Client: What chemical problem does this site on RsfS, the bacterial ribosomal silencing factor, pose for a binder?

Consultant: It mixes aromatic and aliphatic side chains with acidic groups and exposed loop backbone. A binder has to cover the greasy parts while leaving the polar ones a partner or access to water. Every structure and outcome we discuss is computed rather than measured.

Client: The target sequence is: MNNLDIAKAIGKAAQDKKASRLVIQDLRNRSDICDYQVVCSASSDRQTQAICSSIEEYLKKNLQVRPIAIEGKQTGHWILIDYGSVIVHVFLEEIRDYYALEDLWSDADLVHLED

The starting minibinder, 70 residues long, is: SFEFDPSNMTSEEIAQRFAEIIKEAKKEKDPEKIKEIIKALKKLLKEAPKYMGPEWIKHASLLLEALASQ

Co-folded model of the target and the binder:
């Protein structure tokens, strides 16, 4: 199982829970820390938590992959999910807009989900 | 220079403060001030394991790496 397959599965699971502005950035040529970064958002903390659970369940069921760590799920304001070489951020929409951290990699190649 | 005291903050508060410093650094045009901010953030990351879990440290390191490469 390669890290691109993991990043795409994360994106699919996030879309199943109606995540907003899903972006998958290819960082293989820009970082020694991770290969892919997935960023998405939702309008409520309950929805961010549901997206996180969807990602966990989908990857466990379909890829037999579990996260190394999850942080911020209890509040649901900014959830970070560590899948090793794939890092996932699930933000409240307003928090994502305020920090705009993905702009640090604005020139990174984007991974597009099929259909 | 940027300073804050993590000893009385939660892990989430520290992560948010780090993100705030990065957000302000993105606006900075003076390369010498950017270098000062990066130096301060590297010092904070050396102390970070006392206050933050490894997943936030990985995230913070990723952000700092990106800022330093600009």
């Amino acid at each position: 199982m390669n890290n691109l397959d993991i990043a795409k599965a994360i994106g699919k699971a996030a879309q199943d829970k109606k995540a907003s502005r899903l972006v998958i950035q290819d960082l293989r040529n820009r970082s020694d820390i991770c290969d892919y970064q997935v960023v998405c958002s939702a309008s409520s903390d309950r929805q961010t938590q549901a997206i996180c659970s969807s990602i966990e369940e989908y990857l466990k069921k379909n890829l037999q992959v579990r996260p190394i760590a999850i942080e911020g799920k209890q509040t649901g304001h900014w959830i970070l999910i560590d899948y090793g070489s794939v890092i996932v951020h699930v933000f409240l929409e307003e928090i994502r807009d305020y920090y705009a951290l993905e702009d640090l990699w604005s020139d990174a190649d984007l991974v597009h989900l099929e259909d | 220079s940027f300073e804050f005291d993590p000893s009385n903050m939660t892990s989430e508060e520290i992560a948010q403060r780090f993100a705030e410093i990065i957000k302000e650094a993105k606006k900075e045009k003076d390369p010498e001030k950017i270098k000062e901010i990066i130096k301060a953030l590297k010092k904070l990351l050396k102390e970070a394991p006392k206050y933050m879990g490894p997943e936030w440290i990985k995230h913070a390191s990723l952000l700092l790496e990106a800022l330093a490469s600009q």

Consultant: It meets the target through helices 1 and 3. Each round alters the working design, meaning the best binder so far, and changes carry forward only when they improve on it.

Client: The binder's E20 hydrogen-bonds to target Y98, and its L62 rests against target L27, I33, C34 and W105. Would E20D/L62I hurt how it sticks?

Consultant: Yes, it's predicted to hurt. No reliable bound arrangement emerges. The shorter acid may lose reach, or isoleucine's branching may fit poorly, but the two effects can't be separated.

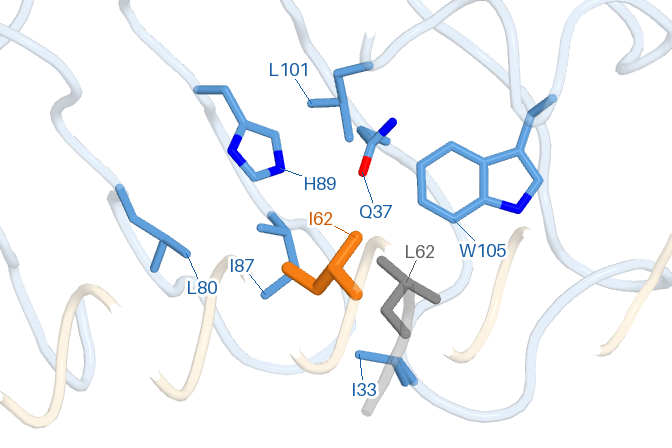
L62I near target I33, L101 and W105, with the old side chain gray, the new one orange and target residues blue. The close-ups each come from a single predicted structure, whose polar contacts are dashed; the description keeps to bonds found in a majority of the models.

Client: E20M alone replaces that hydrogen-bonding partner of target Y98. Where does it land relative to the working design?

Consultant: On par in the predictions, so the starting design stays. Methionine only grazes target Y98 and Y99, suggesting that the hydrogen bond is dispensable.

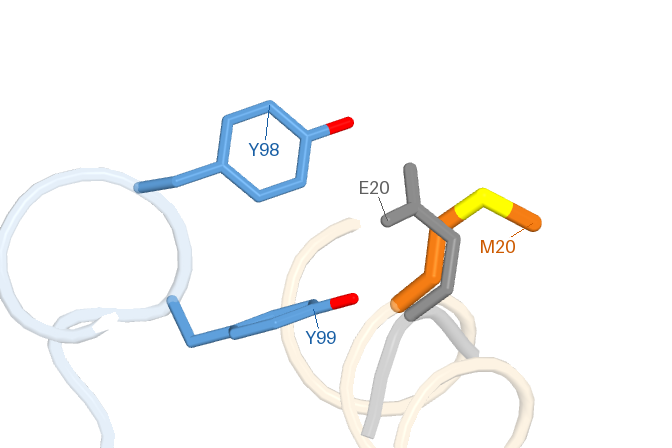
E20M beside target Y98 and Y99.

Client: On helix 3, E65 hydrogen-bonds to target S31 and the backbone of D32, close to that residue's negative charge. How does E65F alter recognition?

Consultant: Predicted recognition worsens, and the binder's placement becomes uncertain. Phenylalanine can't make those bonds, which may be worth more than relief from charge repulsion.

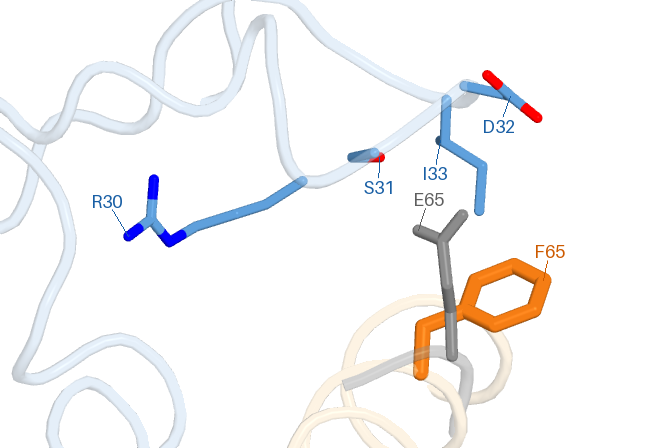
E65F laid onto the earlier pose, near target R30, S31, D32 and I33.

Client: On helix 1, A19 sits against target W78 and Y99. Would you expect A19E to help the binder engage?

Consultant: No, it should hinder engagement. There is no dependable pose to inspect, though a charge beside those rings may be costly in this particular design.

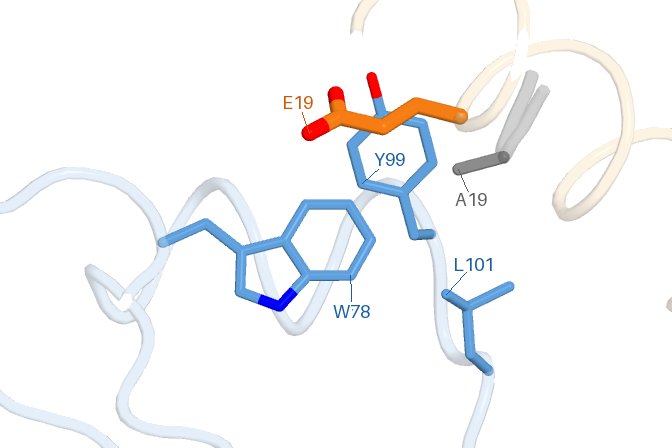
A19E laid onto the earlier pose, near target W78, Y99 and L101.

Client: Binder H59 touches target W78, L80 and H89, while E20 still bonds to target Y98. Does E20Y/H59L hurt or help binding?

Consultant: It's predicted to help, and both changes enter the working design. L59 lies against target W78, and Y20 just brushes target Y98 and Y99. Leucine plausibly suits this greasy patch better than polar histidine, but neither change is isolated.

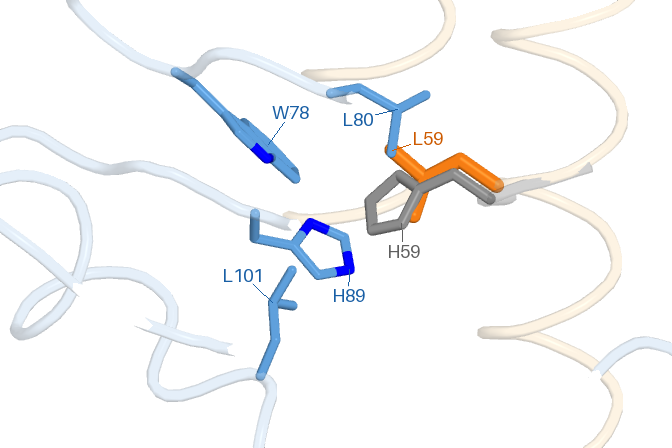
H59L among target W78, L80, H89 and L101.

Client: Binder A19 contacts target W78 and Y99, whereas P54 has no steady partner. Would A19I/P54A weaken the binder's hold?

Consultant: No, it should help, actually, and both are kept. I19 reaches target L101 as well as both rings, and binder E12 and A15 now meet target W78. Fuller packing may explain it, although A54, without steady contact itself, could affect helix 3.

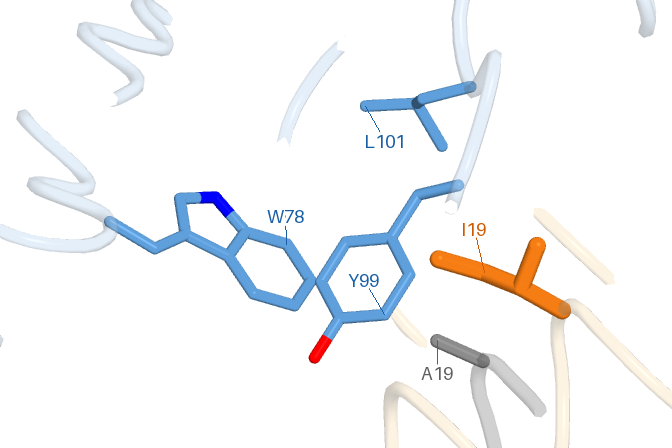
A19I with target W78, Y99 and L101.

Client: Binder Q16 leans on target Y99, and A66 on target W105. Where does Q16E/A66I land against the working design?

Consultant: Below it, as modelled. E16 still meets target Y99 and I66 adds target L104, but binder K26 loses L104. These contacts don't clearly explain the decline.

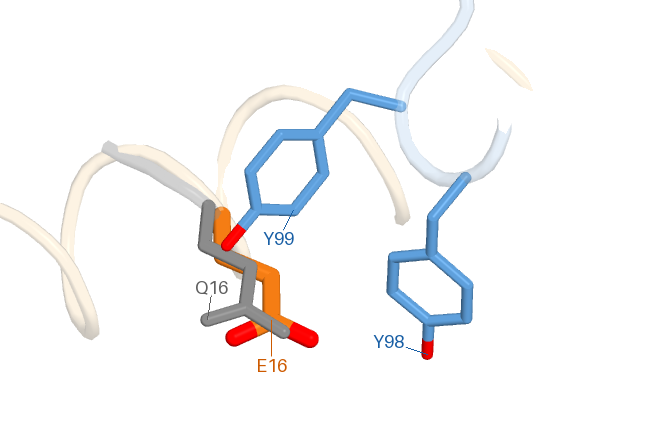
Q16E beside target Y98 and Y99.

Client: On helix 3, E55 lies against target A69, E71 and D82. What does E55G do to recognition?

Consultant: Computed recognition improves, so G55 joins the working design. The backbones of binder A54 and G55 now hydrogen-bond to target E71. Removing an acid from between acids probably eases repulsion and lets the backbone approach.

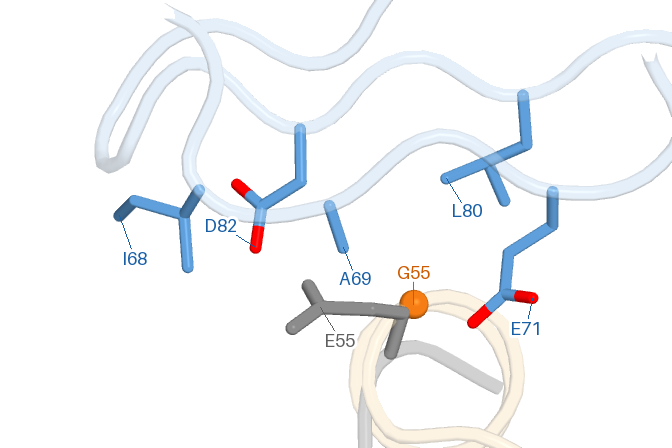
E55G near target A69, E71 and D82.

Client: On helix 1, K26 touches target L104. Would you expect K26R to aid engagement?

Consultant: No, it should hinder it. Arginine bonds to the backbone of target Y98 and Y99, but binder E12 and A15 lose target W78, and Q16 loses target Y99. The new bonds may come at the expense of how the helix sits.

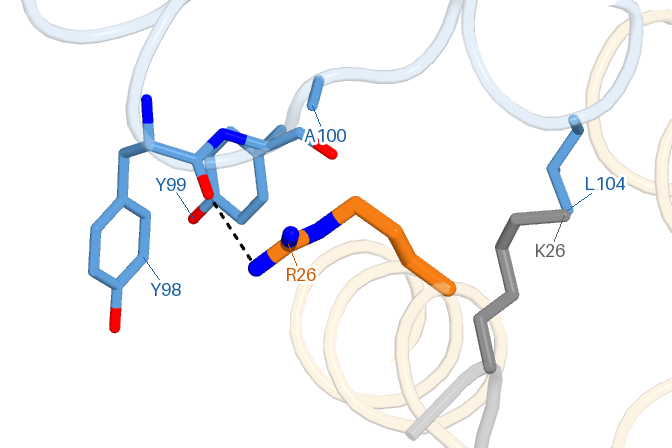
K26R near target Y98, Y99, A100 and L104, with the old binder laid onto the new pose.

Client: Binder I19 nestles against target W78, Y99 and L101, while S61 skims target I33. Say whether I19E/S61I hurts or helps.

Consultant: It hurts predicted binding badly. E19 hydrogen-bonds to target Y99 but loses the other two partners, I61 presses on target I33, and the binder shifts. Either change might drive that rearrangement.

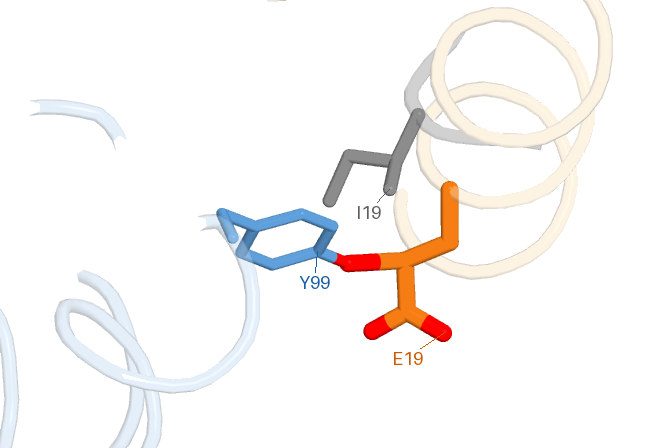
I19E beside target Y99, with the old binder laid onto the new pose.

Client: I19E/L63K replaces the same isoleucine along with L63, which lightly touches target L101, L104 and W105. Would that hurt sticking?

Consultant: Yes, it's predicted to hurt a great deal, leaving no trustworthy pose. Lysine facing a hydrophobic patch is a plausible cost, though its share is unknown.

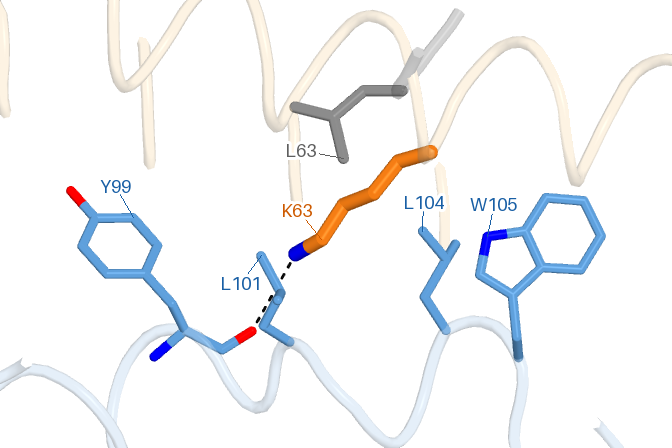
L63K near target Y99, L101, L104 and W105.

Client: On helix 1, I22 contacts target L104. Where does I22Y fall relative to the working design?

Consultant: Below it, by prediction. Tyrosine keeps that contact, but binder I19 loses target L101, and E12 and A15 lose target W78. The larger ring may disturb packing along the helix.

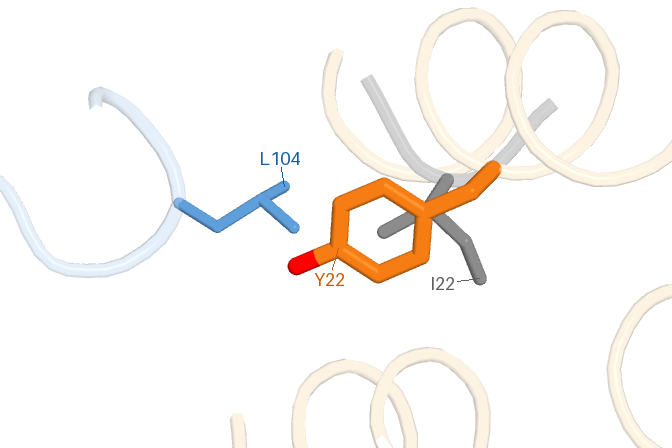
I22Y beside target L104.

Client: Binder A15 and L59 both touch target W78, and L59 also meets target L80, H89 and L101. How does A15K/L59A alter recognition?

Consultant: Modelled recognition worsens sharply. K15 finds no stable partner, and A59 scarcely reaches target L80 and H89. Both give up target W78, so lost hydrophobic packing is a likely cause.

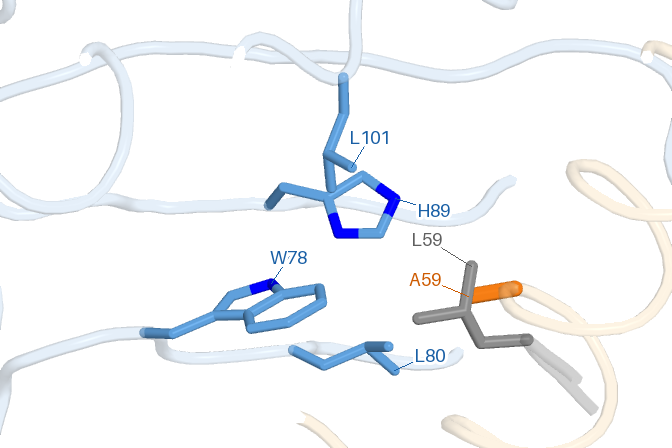
L59A among target W78, L80, H89 and L101.

Client: Binder K23 bonds to the backbone of target Y99 and A100, and E65 to target S31 and D32. Should K23E/E65A help engagement?

Consultant: No, it's expected to hinder it. E23 merely brushes target Y99 and L101, and A65 grazes target I33. Hydrogen bonds disappear at two separate parts of the site, and either loss could matter.

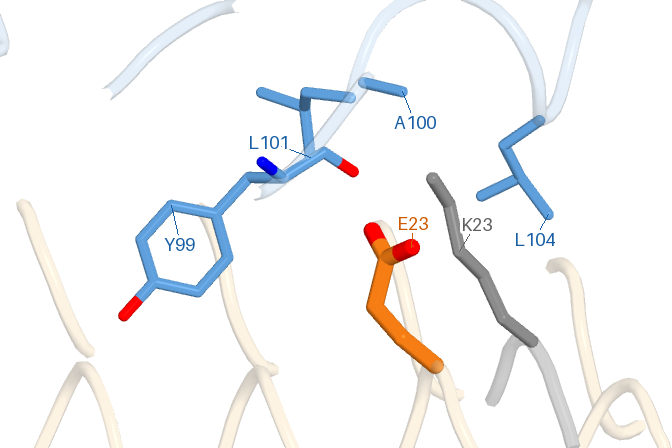
K23E near target Y99, A100, L101 and L104.

Client: Binder I19 still contacts target W78, Y99 and L101, and L64 has no lasting contact. Does I19E/L64F hurt or help?

Consultant: It helps predicted binding, and both changes carry forward. E19 lies against target W78 and Y99, F64 has no steady target contact, and binder E12 gains hydrogen bonds to target T75 and H77. Since E19 also appears in three poorer variants, its effect may depend on context. F64 might adjust the binder's own packing, but the contacts don't settle this.

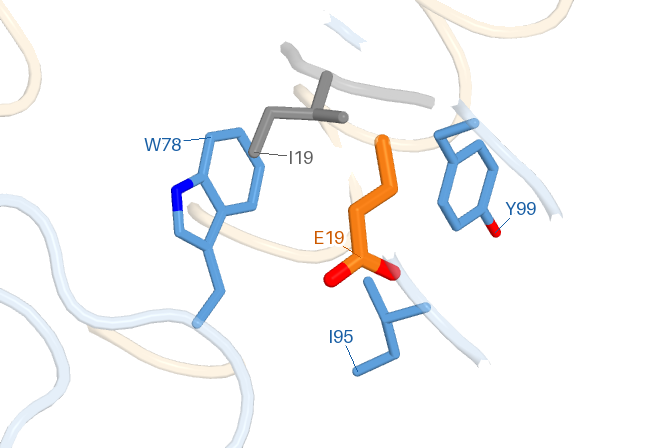
I19E near target W78, I95 and Y99, with the old binder laid onto the new pose.

Client: On helix 3, K58 touches target I33, forms a salt bridge with target D82 and bonds to the backbone of target G84. Would K58L loosen the binder's grip?

Consultant: Yes, the predicted loss is large. Leucine lies against target I33, D82 and I87 but makes neither polar interaction. Packing apparently can't replace a positive charge beside that acid.

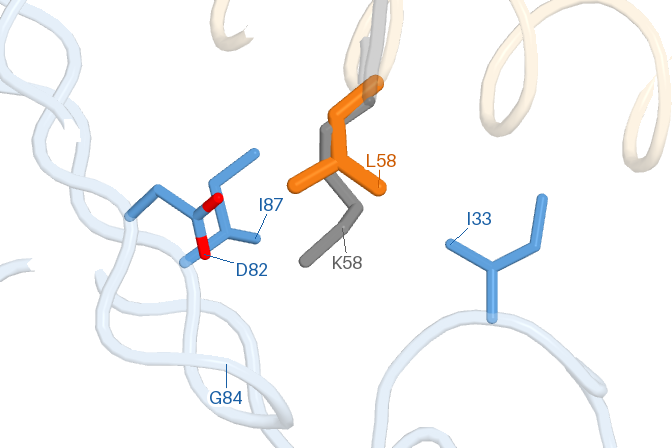
K58L with target I33, D82, G84 and I87.

Client: On helix 1, F18 now rests on target W78. Where does F18M land?

Consultant: Far below the working design in the predictions. Methionine makes no steady contact, and binder E12 loses target H77. A flexible chain probably can't reproduce the broad, rigid face of the ring.

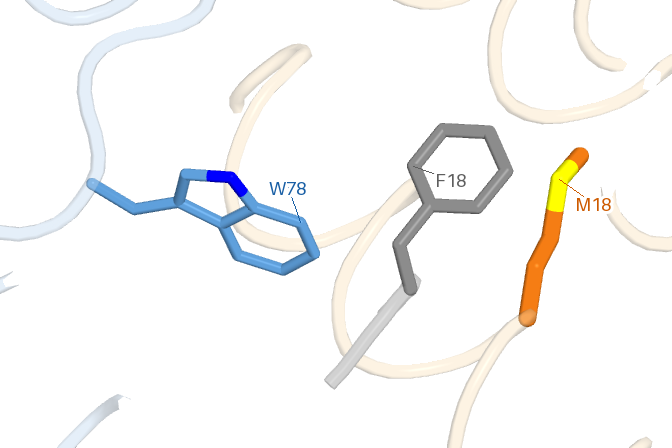
F18M beside target W78.

Client: Binder A15 now only skims target W78, and the backbone of G55 bonds to target E71. How does A15I/G55Y affect recognition?

Consultant: Predicted recognition becomes much worse, with no reliable placement. Tyrosine may block the close approach that glycine allows, though added bulk at position 15 could contribute.

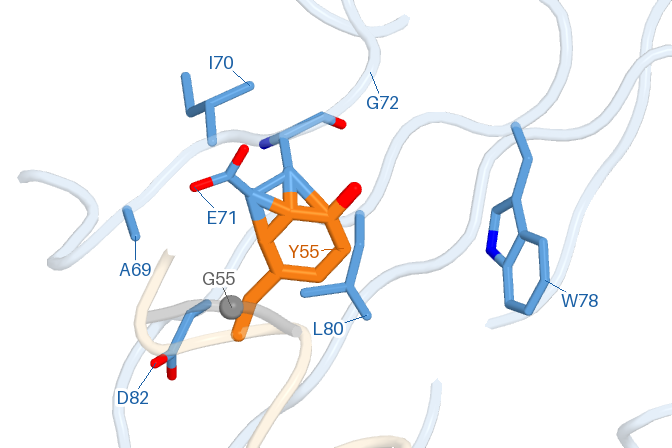
G55Y near target A69, E71, W78, L80 and D82.

Client: F18K replaces the binder's ring against target W78 with lysine. Would you expect it to help?

Consultant: No, it should greatly hinder engagement. No convincing pose emerges. Together with the methionine result, this suggests that the position needs phenylalanine's shape as well as its hydrophobicity.

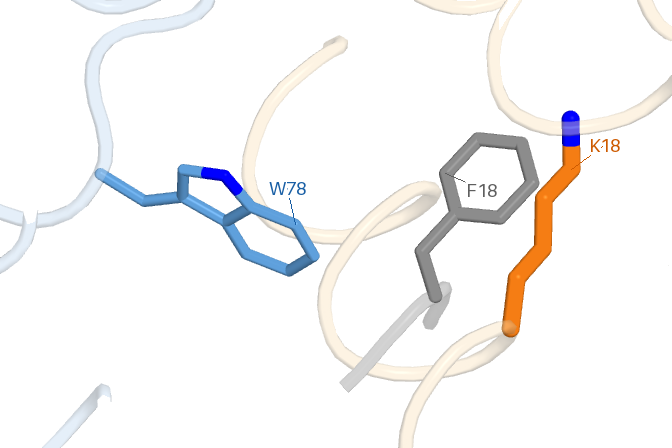
F18K beside target W78.

Client: Which design comes out best overall?

Consultant: The one carrying A19E/E20Y/P54A/E55G/H59L/L64F. Its predicted binding is far better than the starting design's, and its interface is modelled with confidence.

Its sequence is: SFEFDPSNMTSEEIAQRFEYIIKEAKKEKDPEKIKEIIKALKKLLKEAPKYMGAGWIKLASLLFEALASQ

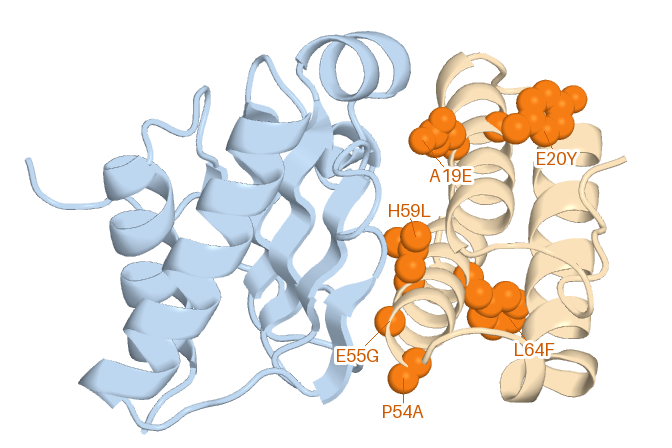
The final complex, with the target pale blue, the binder pale orange and side chains that differ from the start as orange spheres.

Client: So what does this target want from a binder?

Consultant: The predictions favor hydrophobic cover over target W78, L80 and L101, supplied by aromatic F18 and W56 and aliphatic I22 and L59. Binder L62 and the small A66 extend that cover to target W105.

Around it, they favor matched polar groups: binder K58 with target D82, binder K23 and K26 along the target's Y98 to D103 stretch, binder E12 with target T75 and H77, and binder E65 with target S31 and the D32 backbone. Glycine suits binder position 55, where the backbone meets target E71. Binder position 20 seems fairly tolerant, while 19 accepts isoleucine or, in one setting, glutamate.

They disfavor losing the binder's ring at 18 or its charge at 58, an acid at 55, and tyrosine at 22 or arginine at 26. Bulk at 55, a small residue at 59 and a charge at 63 also look risky, though those warnings rest on paired changes.